Side-chain substitutions in a minibinder against MGM101

A phenylalanine on a surface loop is the landmark of this site on MGM101, the mitochondrial genome maintenance protein of Eremothecium gossypii. The binder is a 65-residue design with three helices. All structures and effects on binding here are predictions, not measurements, and may be mistaken.

Target sequence: AASKMAGAQAETGVVGSRLVPGYGRTLTRALGGQVLEADTEGGGHVMTEGSVDWRRSFHGLGAKPFAAPVQEELARALEPLDIEIKPDGLLYLPEIKYRRILNRAFGAGGWGLAPRSDTIVTAKLVTREYALVCHGQLVSVARGEQDYFIDTGIPTATEGCKSNALMRCCKDLGIGSELWDPVFIKKFKKEYCMERFVEHLTTKKKKKIWLRKDREVEYPYK

Starting binder: MVKLSPAQRASLERAADAHDRGDLSLESAVEVGRALGVSDPNAGKLSTPKERLKSMFRVIERVLQ

That phenylalanine, target F149, is surrounded by binder R14, A15, A18, L24 and V32. On another target loop, Y219 lies against binder helix 3, which also reaches target T202. Each mutant is compared with the parent, meaning the best design so far, and every substitution is in the binder.

1. D20->E/F57->Y. In the starting design, D20 on helix 1 hydrogen-bonds to target H200, and F57 on helix 3 rests against target Y219. The mutant ranks slightly better and becomes the parent. E20 keeps the hydrogen bond, while Y57 touches target P220 as well as Y219, and binder H19 eases away from both. The longer reach of either new side chain may help, but their effects cannot be separated.

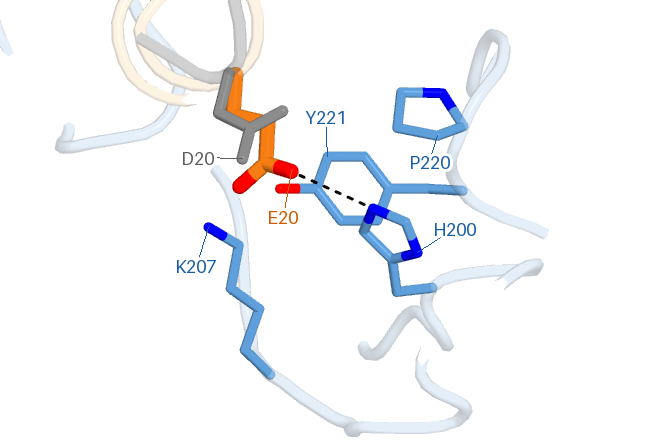
D20->E is shown with the old side chain in gray, the new one in orange, and target H200, K207, P220 and Y221 in blue. In every panel, a dashed line is a polar contact in that particular model; a bond that most other predictions lack is treated as absent in the text.

2. S11->F/V32->F. S11 on helix 1 hydrogen-bonds to the backbone of target F149, and V32 on helix 2 leans on the same residue. By the model, this mutant is far less likely to bind. It cannot be placed reliably on the target, so its contacts are unknown. Two added rings may overcrowd the space around F149.

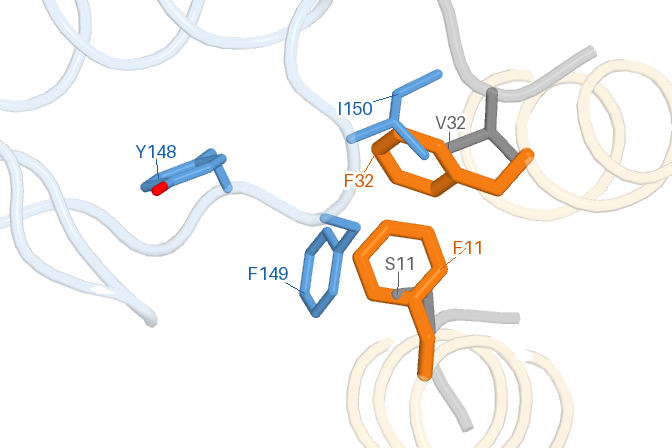
S11->F/V32->F is shown beside target Y148, F149 and I150.

3. R14->E. R14 on helix 1 lies against target K124 and F149 and hydrogen-bonds to the backbone of Y148. The ranking is about unchanged, so the parent stays. E14 still touches F149 and forms a salt bridge with K124, which plausibly makes up for the lost backbone bond.

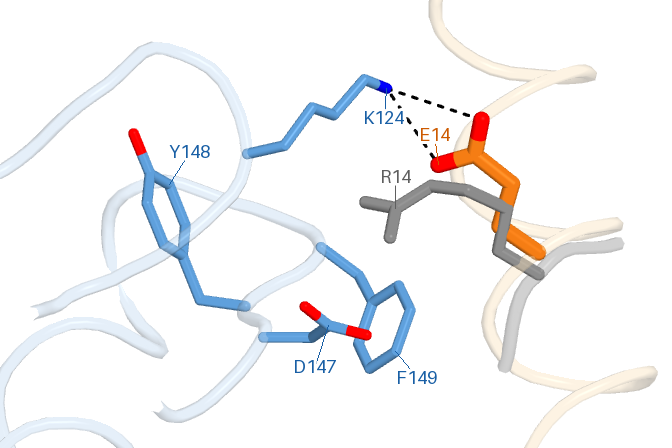
R14->E is shown with target K124, D147, Y148 and F149.

4. R14->T/Y57->V. The arginine contacts target K124, Y148 and F149, while the tyrosine covers target Y219 and P220. The pair is inferior by the score, and no dependable bound arrangement emerges. Both replacements are short and branch near the backbone, so they may leave gaps at the two patches.

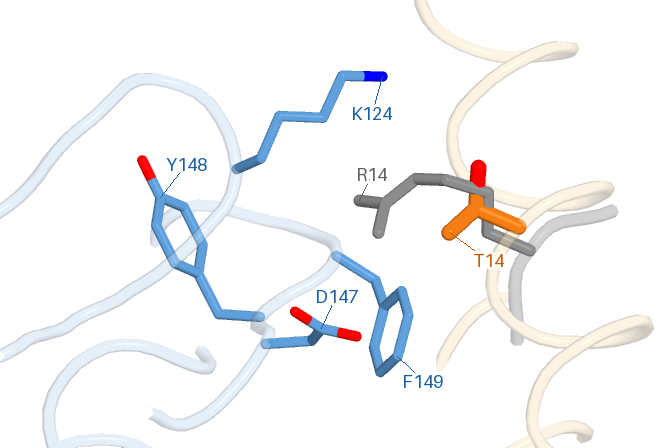
R14->T appears beside target K124, D147, Y148 and F149.

5. H19->F/R58->D. H19 on helix 1 only grazes target Y219 and P220, and R58 on helix 3 lies against Y219. This mutant ranks far better and takes over as parent. F19 settles onto Y219 and P220, D58 hydrogen-bonds to target T202 and Y219, and binder L26 and L36 now reach target Y219 and I150, respectively. A nonpolar ring suits tyrosine and proline surfaces, and aspartate readily accepts bonds from hydroxyls, so either substitution could account for the gain.

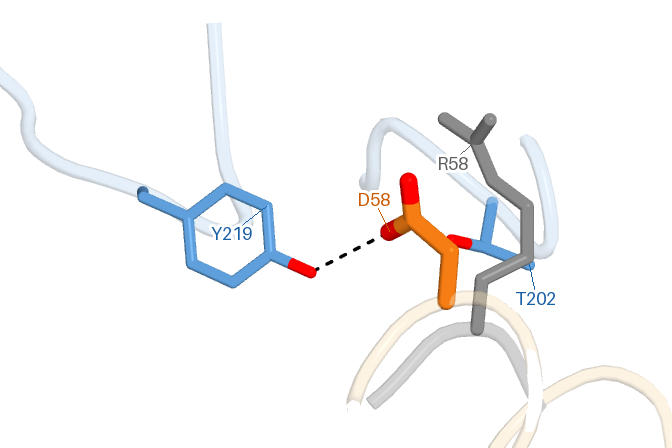
R58->D is shown with target T202 and Y219, the old binder overlaid on the new pose.

6. L46->H/K54->R. L46 sits in a loop with no lasting target contact, while K54 on helix 3 touches target Y219 and bonds to it through the binder backbone. The mutant is about level with the parent by the score and is not kept. H46 also makes no steady contact, and R54 preserves both interactions, probably because a backbone bond needs no particular side chain.

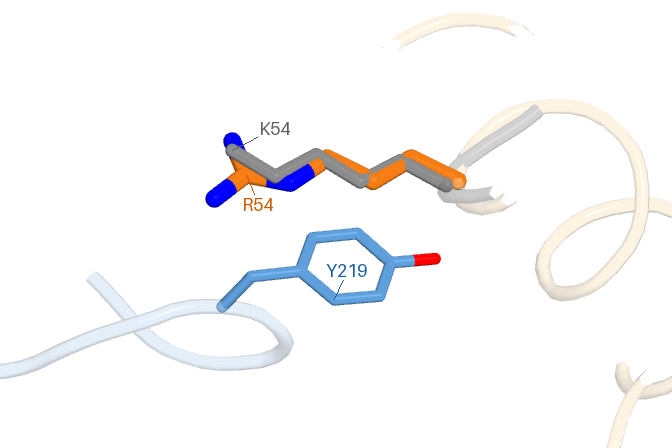
K54->R is shown next to target Y219.

7. R14->A/Y57->V. In this parent, R14 bonds to the backbones of target K124 and Y148 and lies against K124 and F149, while Y57 rests on target Y219. The model finds the mutant far less likely to bind. A14 retains only the F149 contact, V57 still touches Y219, and binder E20 trades its bond to target H200 for a salt bridge with K207. Shrinking side chains at both patches is a likely cause.

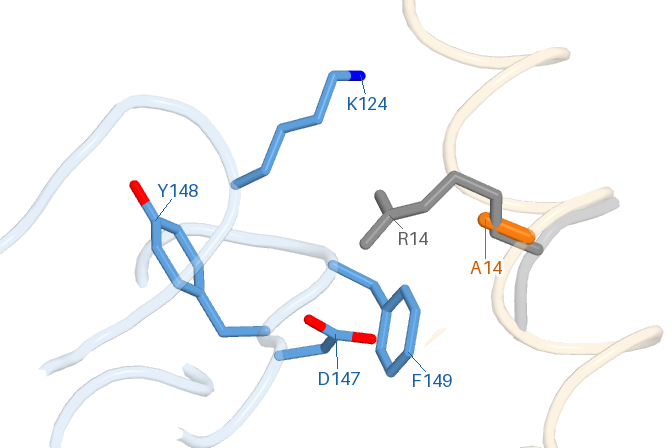
R14->A is drawn with target K124, D147, Y148 and F149.

8. E61->V. E61 on helix 3 sits against target H200 and T202, without hydrogen-bonding to either in this parent. Valine is slightly superior by the score and is carried forward. It touches the same two residues, while binder D58 gains packing against T202 and loses its bond to target Y219. A nonpolar side chain may do this job without the cost of partly burying a charge.

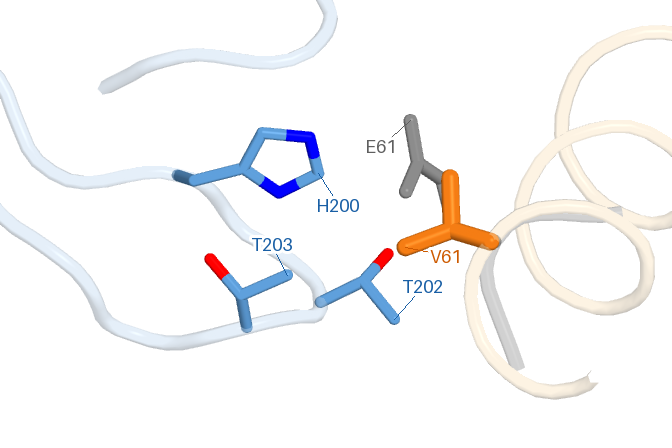
E61->V is shown with target H200, T202 and T203.

9. S11->Q/R62->K. S11 bonds to the backbone of target F149, and R62 on helix 3 touches target T202. The mutant ranks about the same, leaving the parent in place. Q11 keeps the bond and adds packing against F149, and K62 still meets T202. Both replacements seem able to do the work of the originals.

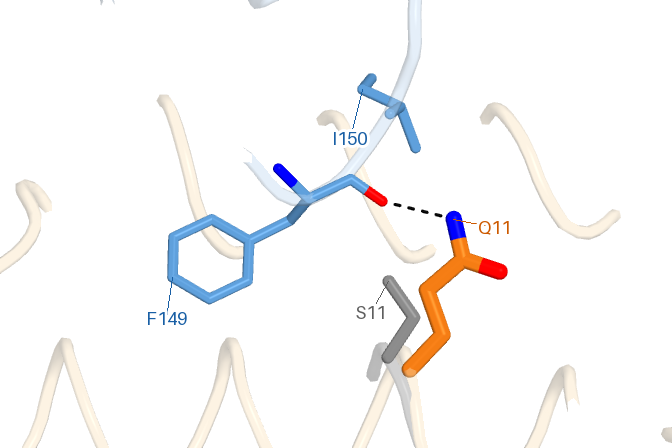
S11->Q appears beside target F149 and I150.

10. E20->I/L36->F. E20 hydrogen-bonds to target H200 and Y221 and touches P220, while L36 on helix 2 meets target I150. Binding is about as likely as before, by the model, and neither substitution is kept. I20 lies against P220 and Y221, and F36 against I150. Either the lost hydrogen bonds contribute little, or nonpolar packing compensates for them.

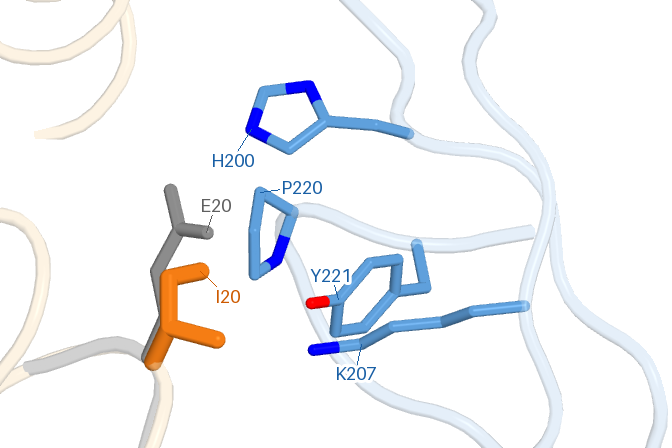
E20->I is shown with target H200, K207, P220 and Y221.

11. R14->E/K54->Y. R14 engages target K124, Y148 and F149, and K54 contacts target Y219. The score hardly separates the mutant from the parent, which stays. E14 again pairs with K124 and touches F149, and Y54 keeps both the packing and the backbone bond to Y219. Neither position appears to need a positive charge.

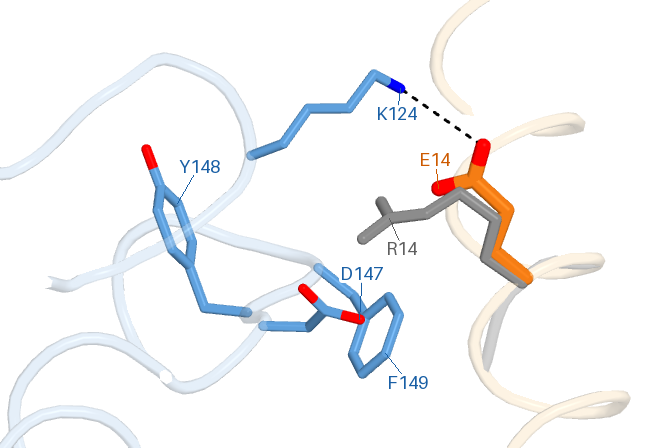
R14->E is drawn beside target K124, D147, Y148 and F149.

12. D23->Y/V32->F. D23, in the loop after helix 1, forms a salt bridge with target K86, and V32 touches target F149 and I150. The mutant ranks worse. Y23 lies against K86 without a charge pair, and F32 keeps the valine's partners, but binder S11 and R14 lose their bonds to the backbones of target F149 and K124, respectively. The missing salt bridge, crowding by F32, or both could be responsible.

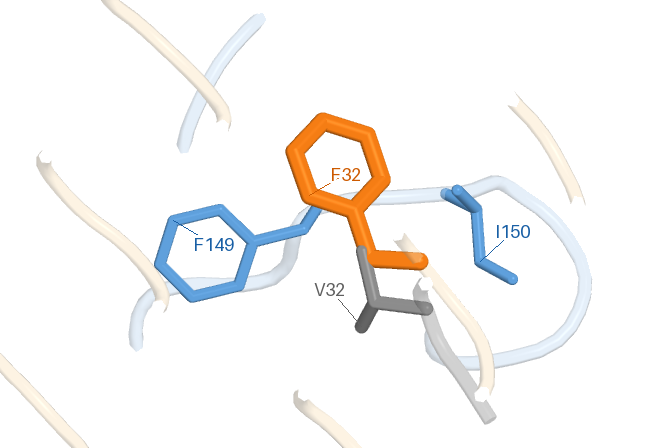
V32->F is shown with target F149 and I150.

13. A15->W/Y57->V. A15 on helix 1 sits against target F149, and Y57 against target Y219. This combination is far inferior by the score, and the model gives it no trustworthy placement. Tryptophan probably struggles to fit where a methyl group met F149, although the loss of the ring at binder position 57 may contribute too.

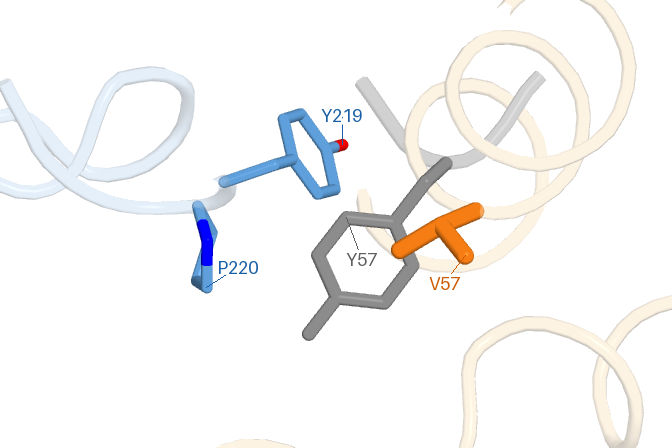
Y57->V appears with target Y219 and P220.

14. R21->Y. R21 on helix 1 makes only glancing contact with target K86 and P87. With tyrosine there, the design ranks far worse. Y21 lies against K86, P87 and D88 and hydrogen-bonds to D88, but binder F19 loses target Y219 and P220, and binder R14 loses its bond to target K124. The new local contacts may come at the expense of more valuable ones elsewhere.

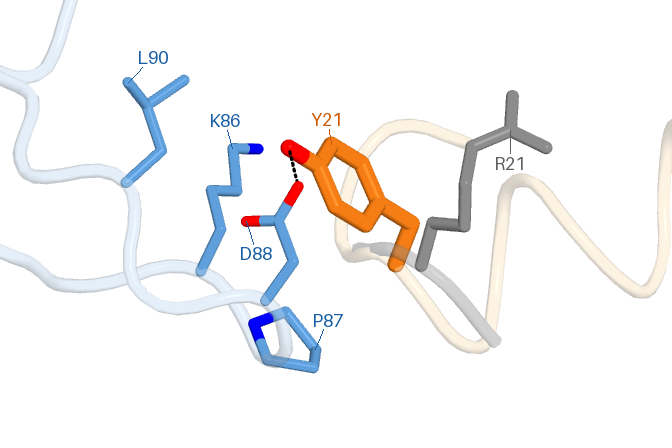
R21->Y is shown with target K86, P87, D88 and L90.

15. K54->E/R62->E. These two basic residues on helix 3 touch target Y219 and T202, respectively. Reversing both charges leaves the ranking about where it was, and the parent is retained. E54 keeps the packing and backbone bond to Y219, while E62 only brushes T202. Charge at these positions seems to matter little.

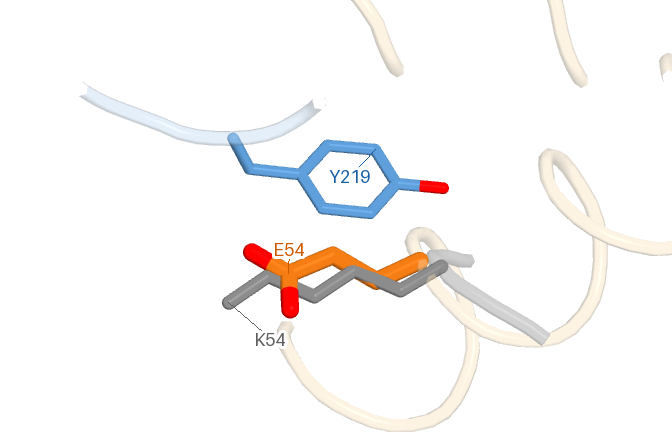
K54->E is drawn next to target Y219.

16. R21->K. The parent's arginine lies at the fringe of target K86 and P87. By the model, the lysine mutant is far less likely to bind. K21 skims the same residues, but binder F19 and L26 lose target Y219, and binder E20 loses target P220. The local contacts do not explain so large a drop. Since tyrosine also fares badly, arginine may help maintain the binder's shape or orientation.

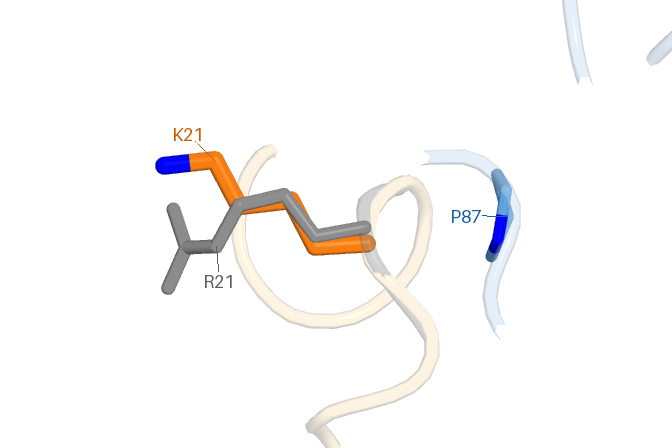
R21->K is shown beside target P87.

17. Y57->V. Y57 rests its ring against target Y219. On its own, this substitution is inferior by the score. V57 still reaches Y219, though binder E20 no longer touches target P220. Valine probably covers the target tyrosine less fully than a ring does, which could explain part of the losses in mutants 4, 7 and 13.

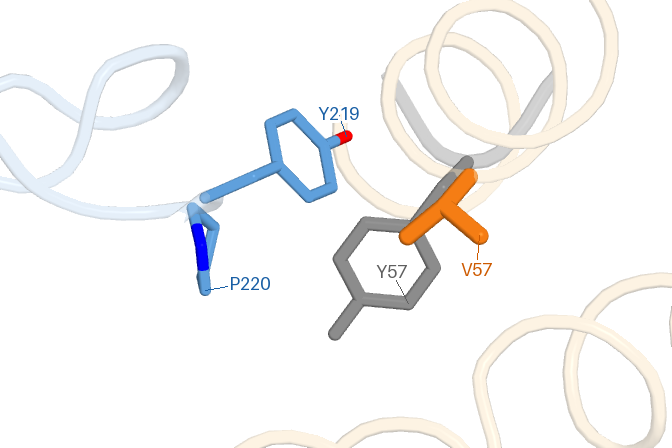
Y57->V is shown beside target Y219 and P220.

18. A15->Y/F19->D. A15 touches target F149, and F19 lies over target Y219 and P220. The mutant ranks far worse, with no reliable bound structure to inspect. Tyrosine may crowd F149, and aspartate would put a charge against a largely nonpolar patch, but neither effect is isolated.

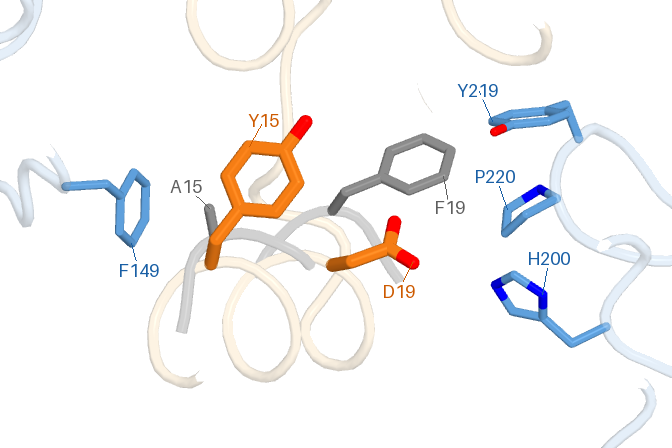
A15->Y/F19->D is shown with target F149, H200, Y219 and P220.

The best design overall is mutant 8, which carries H19->F/D20->E/F57->Y/R58->D/E61->V and ranks far better than the starting binder.

Final binder: MVKLSPAQRASLERAADAFERGDLSLESAVEVGRALGVSDPNAGKLSTPKERLKSMYDVIVRVLQ

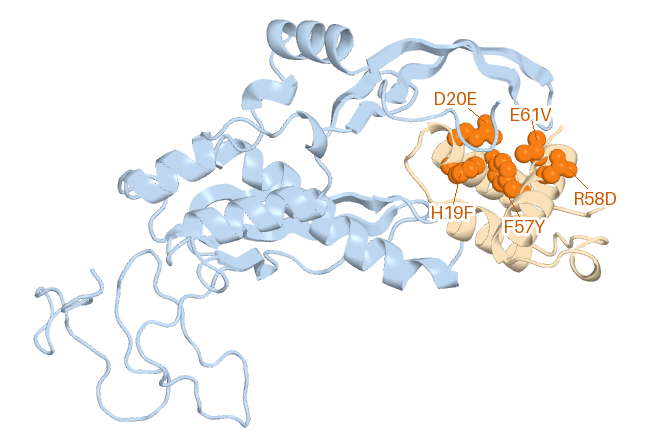
The whole final complex is shown with the target in pale blue, the binder in pale orange, and side chains that differ from the start as orange spheres.

The predictions favor a binder that holds both of the target's aromatic landmarks, F149 and Y219. Around F149 and neighboring I150, they favor a small residue at binder position 15 and modest nonpolar packing from V32, supported by L24 and L36. Binder position 11 accepts serine or glutamine, both of which bond to the target backbone. Position 14 suits a long side chain, arginine or glutamate, that reaches target K124 as well as F149.

Around target Y219 and P220, the predictions favor aromatic rings at binder positions 19 and 57. Beside target T202, they favor aspartate at 58 and, slightly, valine at 61, although the evidence for F19 and D58 comes from their arrival as a pair. Binder positions 20, 36, 54 and 62 tolerate the alternatives tried on their final residues. Near target K86, the favored design keeps the D23 salt bridge and R21, for which even lysine is a poor substitute.

The changes to avoid, by the model, are replacing R21 and shrinking Y57 to valine. Judging from paired substitutions only, the predictions also disfavor bulky rings at binder positions 11, 15 and 32, short side chains at 14, an acid at 19, and loss of the acid at 23.